Antibody Fv edits against a MoaD/ThiS family protein

The target was a MoaD/ThiS family protein from a Solirubrobacterales bacterium.

Target sequence (residues unprefixed): MEVRIRLGSGIARFAKAPMLRLELPAGATVDDVYERLAAGHPELAPALRSALPVLRGVHVERGRQLAHGDEVALLAPVAGG

Starting Fv (heavy chain H:, light chain L:, each numbered sequentially): VH: QVQLQQSGAELVKPGASVKLSCKASGYTFTDYEINWVRQRPEQGLEWIGWIDPEFGYTQYNEKFKGKATLTTDTSSSTAYMQLSRLTSEDSAVYFCARTFTQPSLDYWGQGTLVTVSA VL: DIVMTQSPATLSVTPGDRVSLSCRASQSVKKYLHWYQQKSHESPRLLIKYANELASGIPSRFSGSGSGSDFTLSINSVEPEDVGVYYCQNDRLGPATFGAGTKLELK

In silico complex, binder last:
Amino acid sequence: MEVRIRLGSGIARFAKAPMLRLELPAGATVDDVYERLAAGHPELAPALRSALPVLRGVHVERGRQLAHGDEVALLAPVAGG
Amino acid sequence: QVQLQQSGAELVKPGASVKLSCKASGYTFTDYEINWVRQRPEQGLEWIGWIDPEFGYTQYNEKFKGKATLTTDTSSSTAYMQLSRLTSEDSAVYFCARTFTQPSLDYWGQGTLVTVSA
Amino acid sequence: DIVMTQSPATLSVTPGDRVSLSCRASQSVKKYLHWYQQKSHESPRLLIKYANELASGIPSRFSGSGSGSDFTLSINSVEPEDVGVYYCQNDRLGPATFGAGTKLELK
């Protein structure tokens, strides 16, 4: 399945694009997103350690199962600033 | 039609370097990573490394660090692998193959035979 | 590095046989395991991705199962054109690693 990853501004500054695509096996979770991003984008690994996952506007646990076409936002924990 | 066209066979002497090419067509070159895989006679497949053509990021199998150098030329949609300080142990067929965001090698080139002979 | 162990090394079959090829990882690769077929004098071809997902254009007689450390590639009715070497590949941790292959040949 394919998912999209939207990087919040605090994380996106370490990446070349604010939106990434990942292919994952069926049944993959948000935890798989973190593992695969760290493996494929090592420059993001430090920021990923504190990133908060948001699905459809709601903070979710890393065990949350994903579906094809889902968009996961990864946000820096210091909201508002 | 996705295609990876590799350069022709190489016959080289020990200690030399060789630069292999892999020309991509039929897709957006910068959207996919290019991997390189070695197959020695009577031995299986060994992953060498990959390169992200958009940003130039690389990852190497530690076994090949210092042996292989991966580059790309996005204007020609071509990936390159330079192999240095060649020995007879480097005689093999070398494949390029692409992946979408790292999971699997969906299209492979035809392979380039490198023969290192004293 | 994750070691991928394939068995048997060689499997002799008759067309129409149902066969199973084994791949075992030295540590969990979850579902990040892919299968390739390599026919004589050809480059490898992706058969199965993520343990059980059939790649585009691959006949339905091929299937995969397993997760974690133990994986199986099955051919439910072998065809003569299935002769070749089958490799499994770890795509989870460390360098991507391949098994030594299982050679499928006709009796």

All structures and changes in binding were computed predictions, and none was checked by measurement.

The first mutant was H:F55->W/L:Y50->R, and its predicted consequence for complex formation was a loss. H:W55 reached A17 as well as K16. L:R50 formed a salt bridge with E23 but gave up the tyrosine's hydrogen bond to that residue's backbone, while H:T101 and L:K49 also lost their bonds to E23. The arginine may have disrupted more than it supplied, though its effect was not isolated.

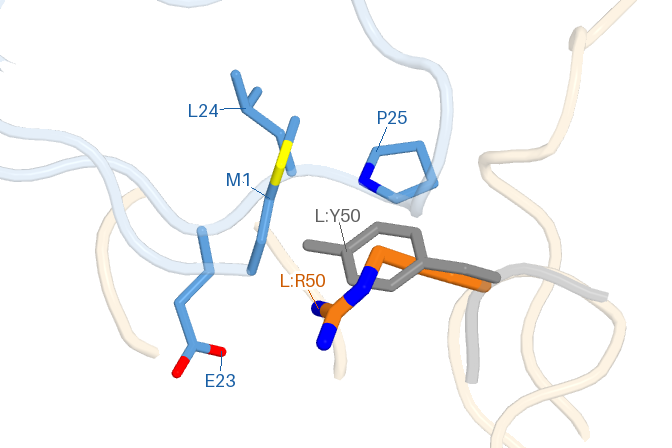
L:Y50->R near E23, L24 and P25, with the old side chain gray, the new one orange and target residues blue. In every panel, a dashed line is a polar contact in that particular model; a bond that most other predictions lack is treated as absent in the text.

As for H:F55->P/H:Y57->T/L:Y32->R/L:R92->G, the mutant was predicted to bind far more loosely than the parent sequence. The replaced side chains had touched K16, E43, P25 and R36 and bonded to D32 and E35. No reliable pose emerged, so the damage could not be traced.

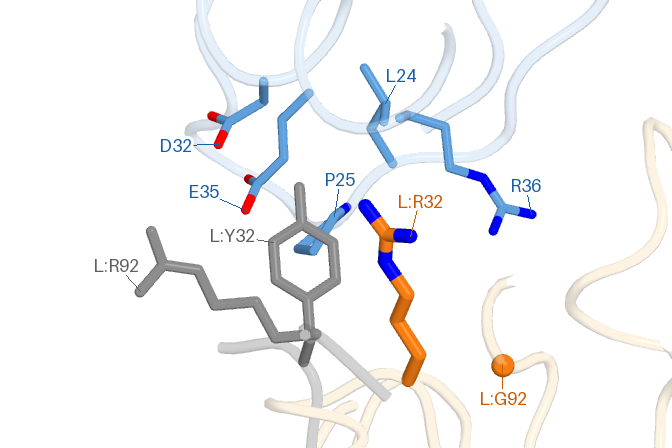
L:Y32->R/L:R92->G with P25, D32, E35 and R36.

Our model estimated that H:F55->Y/H:Q102->E diminished binding. H:Y55 stayed against K16. H:E102 exchanged a hydrogen bond to the R36 backbone for a salt bridge with its side chain, and H:T101 came away from L22. Since L:D91 already paired with R36, another acid perhaps added little.

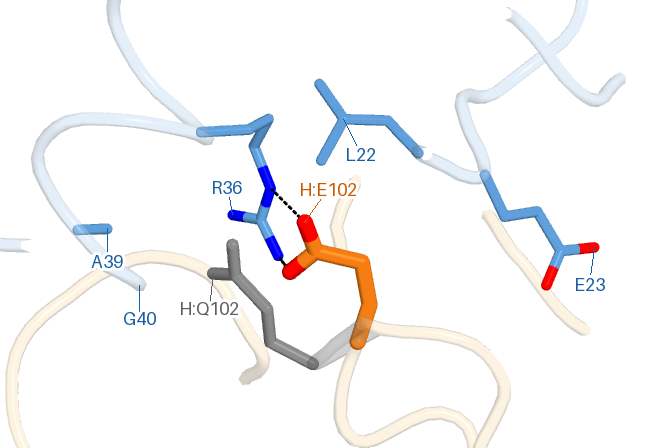
H:Q102->E with L22, R36, A39 and G40.

There was reason to expect that H:T101->Y/L:R92->F made binding weaker. H:Y101 spread over R21, L22 and R36 and bonded to H41, but lacked threonine's hydrogen bond to the E23 backbone. L:F92 traded the E35 salt bridge for contact with A39. The pose shifted, and new heavy-chain bonds to R21 apparently did not repay the polar contacts lost.

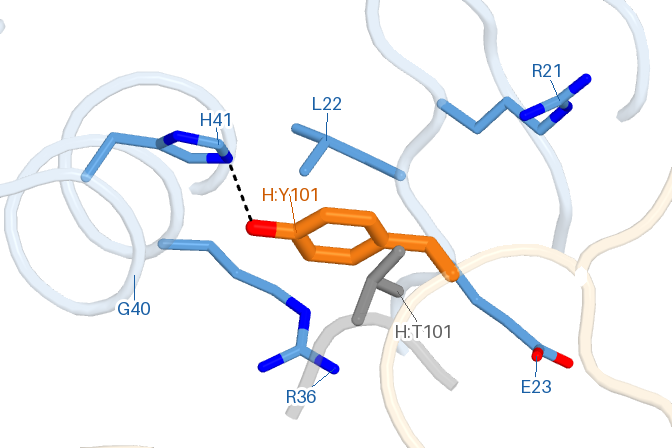
H:T101->Y with R21, L22, E23, R36 and H41.

For L:R92->Y, the computed effect on complex formation was a loss. Tyrosine lay against E35 and hydrogen-bonded to it, replacing the salt bridge. Nearby, L:K30 and L:Y32 lost their bonds to D32, and L:K31 left P25. Removing a positive charge probably loosened the light chain's hold on this acidic side of the helix.

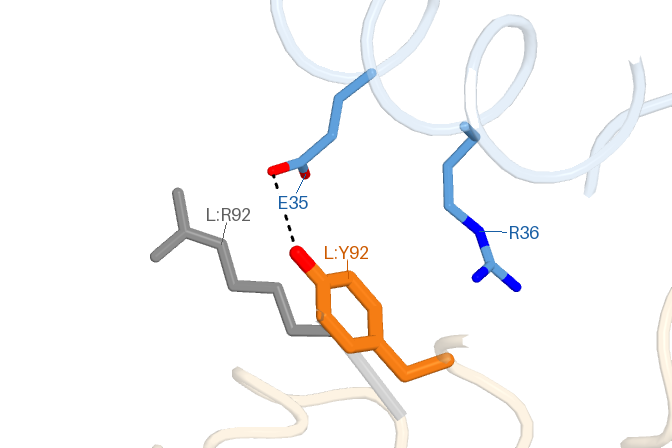
L:R92->Y beside E35 and R36.

With H:Y57->P/H:F100->A/L:K49->S/L:R92->A, the Fv was predicted to bind far more loosely. These edits removed the rings resting on E43 and on E2, R21 and E23, along with salt bridges to E23 and E35. The mutant could not be placed with confidence, plausibly because so much surface and charge pairing went at once.

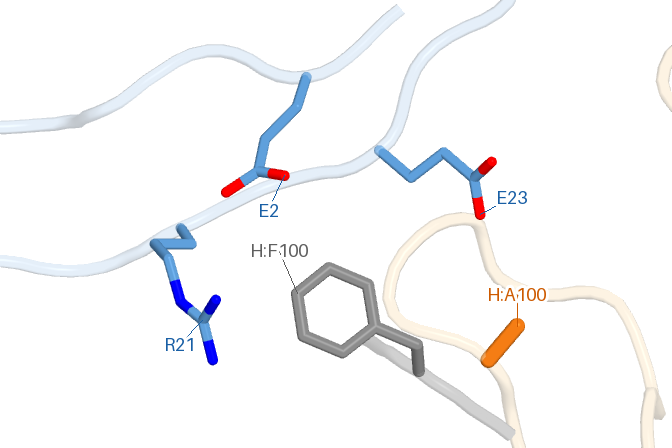
H:F100->A with E2, R21 and E23, the mutant overlaid on the earlier pose.

Our model estimated that H:Y57->H/H:F100->Y/H:T101->S/L:R92->Y boosted binding. In CDR-H3, H:Y100 kept phenylalanine's contacts, added L22, and hydrogen-bonded to R21 and the V3 backbone. The smaller H:S101 preserved the E23 backbone bond and touched R21, which now also bonded to the H:D31 backbone and formed salt bridges with H:E33 and H:D52. Position H:57 moved from E43 to K16, and L:Y92 hydrogen-bonded to E35. Because L:R92->Y alone had been unfavorable, the heavy-chain edits seemed the likelier source of the gain, though none was isolated. This mutant became the parent sequence.

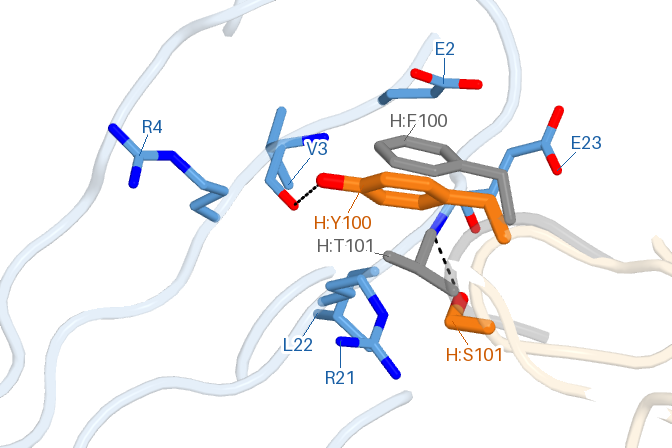
H:F100->Y/H:T101->S with E2, V3, R21, L22 and E23, the earlier binder overlaid on the mutant's pose.

There was reason to expect that H:F55->Y/H:T99->S made binding stronger. Position H:55, in CDR-H2, now lay against A17 and P18 with either ring. Neither residue at H:99 contacted the target steadily, and H:S104 lost a hydrogen bond to E23. The contacts did not explain the gain. Both edits were carried forward.

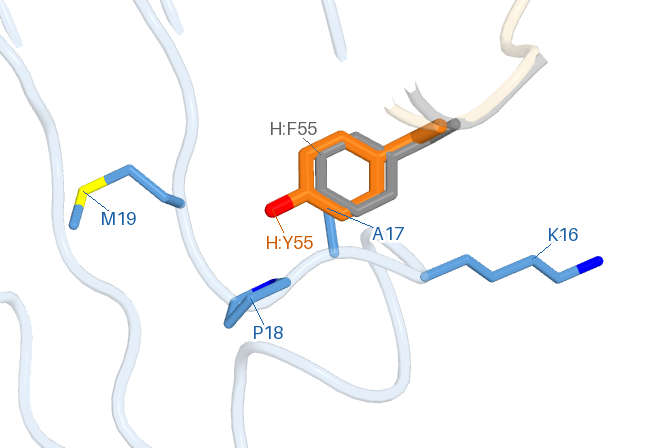
H:F55->Y beside K16, A17, P18 and M19.

The modelled consequence of L:Y32->R/L:Y92->H for complex formation was a loss. L:Y32 had rested on P25 and R36. Arginine reached the E23 backbone but left P25 and brought its positive charge close to R36, whose salt bridge with L:D91 disappeared. L:H92 retained a backbone hydrogen bond to R36, so repulsion at L:32 looked the likelier cause.

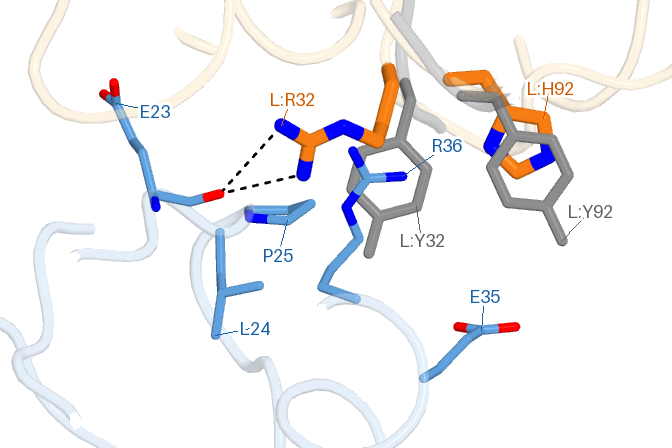
L:Y32->R/L:Y92->H with E23, P25, E35 and R36.

As for H:S101->Y, the mutant was predicted to bind far more loosely. Tyrosine still touched R21 and L22, but the E23 backbone bond vanished, as it had with the earlier tyrosine here. R21 lost its salt bridges to H:E33 and H:D52, and H:Y55 left P18. This single edit suggested that a ring was too bulky to let the loop sit properly along the target strand.

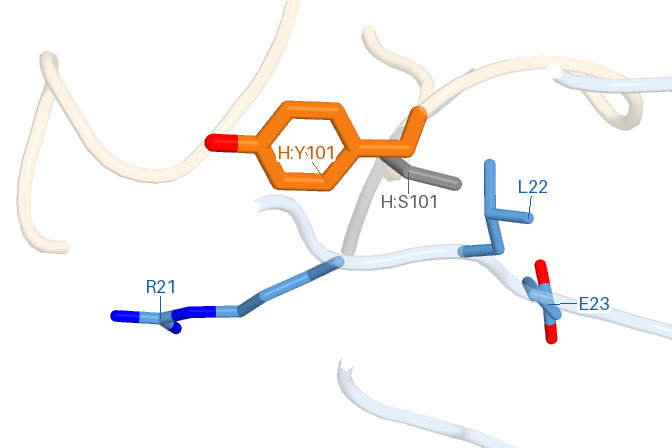
H:S101->Y against R21, L22 and E23.

Our model estimated that H:Y55->F/H:Y100->M/H:Q102->F/L:D91->Y greatly diminished binding. H:M100 touched E2 and R21 but no longer covered L22 and E23, and H:F55 shifted from P18 toward K16. H:F102 leaned on R36 and G40, which glutamine had only grazed, while L:Y91 forfeited the R36 salt bridge. R21 paired with H:D31 in place of H:E33 and H:D52. The added aromatic contact apparently could not offset these changes.

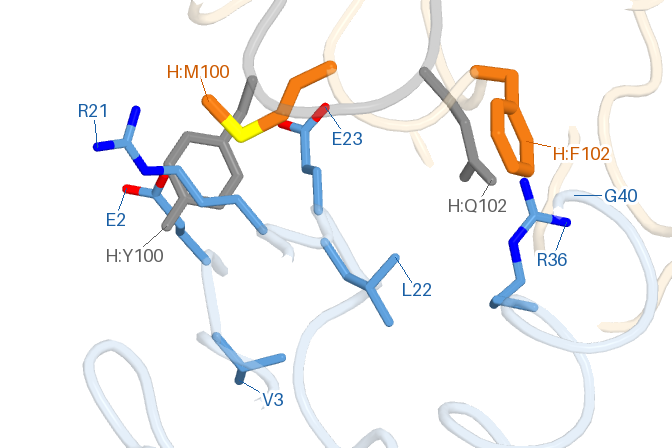
H:Y100->M/H:Q102->F with E2, R21, L22, E23, R36 and G40.

There was reason to expect that H:Y100->L/H:S101->N/H:Q102->F/L:D91->Y made binding much weaker. Leucine, like methionine, reached only E2 and R21. H:N101 bonded to H41 and the R21 backbone instead of the E23 backbone. H:F102 lay along R36, A39 and G40, but L:Y91 scarcely met R36, where aspartate had been firmly bonded. R21 again parted from H:E33 and H:D52, so the hold on both target arginines seemed to suffer.

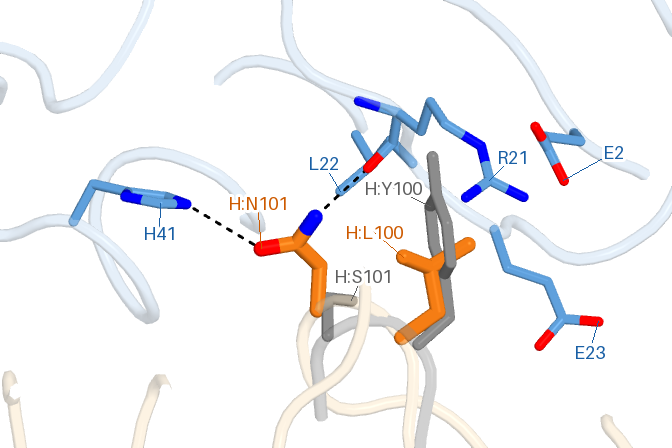
H:Y100->L/H:S101->N with E2, R21, L22, E23 and H41, the earlier binder overlaid on the mutant's pose.

For H:S101->I/L:Y32->L, the predicted effect on complex formation was a large loss. Serine had fitted against R21 and L22 while bonding to the E23 backbone, and tyrosine had spanned P25 and R36. Crowding by the branched isoleucine and the shorter reach of leucine were both plausible, but there was no dependable pose to inspect.

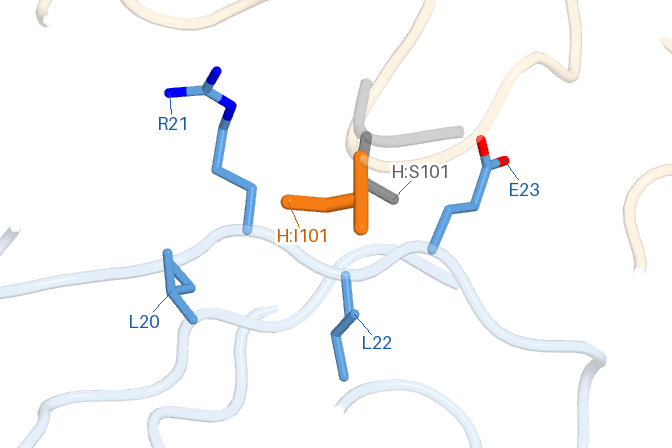
H:S101->I with L20, R21, L22 and E23, the mutant overlaid on the earlier pose.

With H:Y100->N/L:D91->R, the Fv was expected to bind far more loosely. H:N100 offered only a hydrogen bond to E2 in place of the ring's broad contact. L:R91 kept its backbone bond to R36 but, being positive, could not form the salt bridge. The pose moved and R21 lost H:D31, H:E33 and H:D52. Either edit could have been responsible.

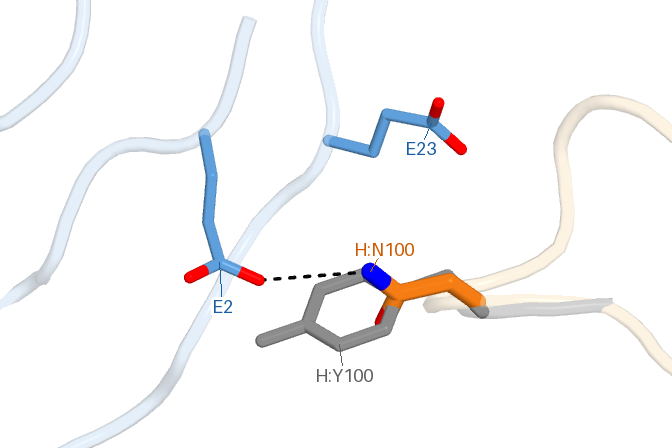
H:Y100->N with E2 and E23, the earlier binder overlaid on the mutant's pose.

Our model estimated that H:S104->R/L:E53->V sharply diminished binding. H:R104 formed a salt bridge with E23, which serine had only brushed. Valine, having no polar side-chain group, lost the hydrogen bond from L:E53 to the A26 backbone and made no steady contact. The R21 salt bridges with H:E33 and H:D52 also broke, suggesting a disturbance well beyond the edited sites.

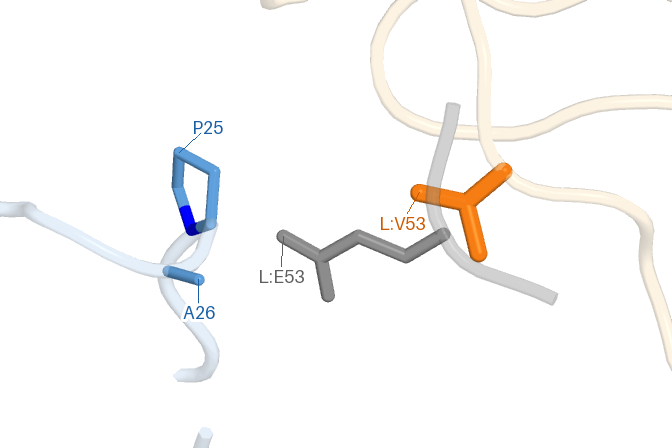
L:E53->V beside P25 and A26.

There was reason to expect that H:E33->N made binding stronger. In CDR-H1, a salt bridge with R21 became a neutral hydrogen bond, while H:S101 slipped off R21 and L:K30 off E35. The contacts alone did not account for the gain. With H:D52 and H:E54 also near R21, asparagine may have relieved crowding of negative charge while still holding the arginine. The edit entered the parent sequence.

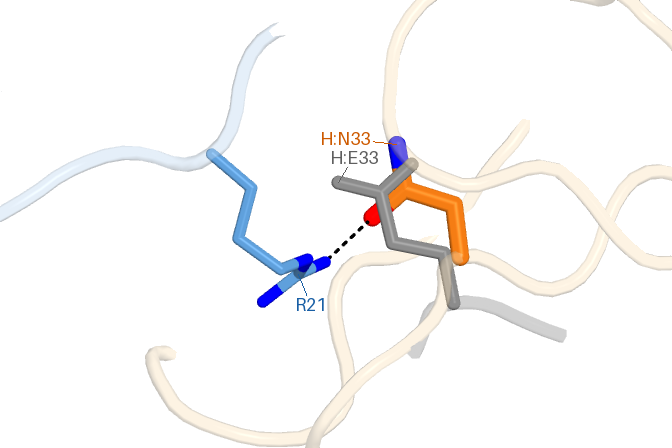
H:E33->N beside R21.

The computed consequence of H:S104->Y for complex formation was a loss. Tyrosine lay against E23 and hydrogen-bonded to it, where serine had hardly reached, and H:Y32 gained a bond to E2. These added contacts left the result unexplained, although a cost of bulk at H:104 would also fit the earlier arginine mutant.

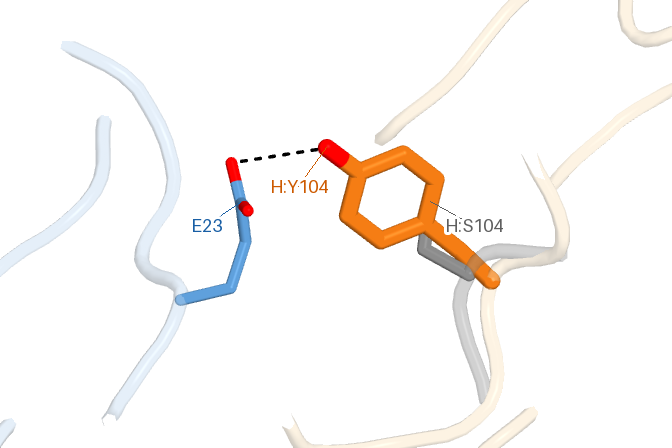
H:S104->Y beside E23.

The best design was the parent sequence left by H:E33->N. Relative to the start it carried H:E33->N/H:F55->Y/H:Y57->H/H:T99->S/H:F100->Y/H:T101->S/L:R92->Y, and it was predicted to bind far better, with a confidently modelled interface.

Final sequence: VH: QVQLQQSGAELVKPGASVKLSCKASGYTFTDYNINWVRQRPEQGLEWIGWIDPEYGHTQYNEKFKGKATLTTDTSSSTAYMQLSRLTSEDSAVYFCARSYSQPSLDYWGQGTLVTVSA VL: DIVMTQSPATLSVTPGDRVSLSCRASQSVKKYLHWYQQKSHESPRLLIKYANELASGIPSRFSGSGSGSDFTLSINSVEPEDVGVYYCQNDYLGPATFGAGTKLELK

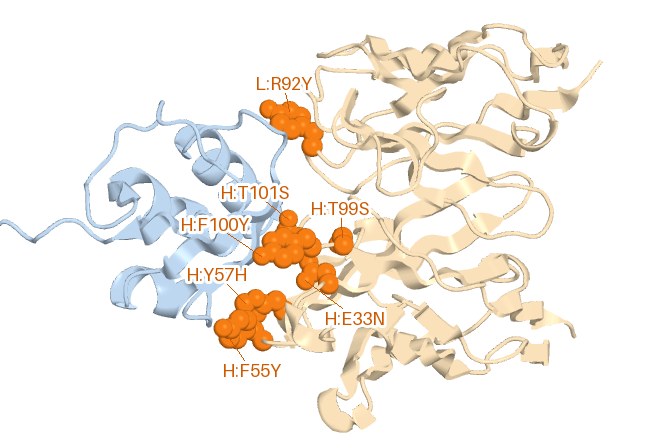
The whole final complex, with the target pale blue, the binder pale orange and side chains that differ from the start as orange spheres.

The predictions favored a binder that lay closely along the target's R21 to L24 strand and held both R21 and R36. At the center they favored an aromatic ring at H:100, covering E2, R21, L22 and E23, next to a small hydroxyl residue at H:101 bonded to the E23 backbone. Around R21 they preferred a mix of acids (H:D52, H:E54) and neutral partners (H:N33 and the H:T30 and H:D31 backbones). At the edge, H:Y55 covered A17 and P18, and H:H57 bonded to the A15 and K16 backbones.

On the light chain, the favored design met R36 with an acid at L:91 and a tyrosine at L:32, and held E23 through A26 with L:K49, L:Y50 and L:E53. L:Y92 bonded to E35, although arginine had done better in the only direct comparison.

The predictions argued most directly against tyrosine at H:101 or H:104, probably for its bulk. Combined edits also cautioned against a nonaromatic H:100, a positive charge beside R36, and removal of the acids at L:91 and L:53. A new salt bridge or extra aromatic contact was generally a poor trade when existing bonds to the target's backbone or arginines were lost with it.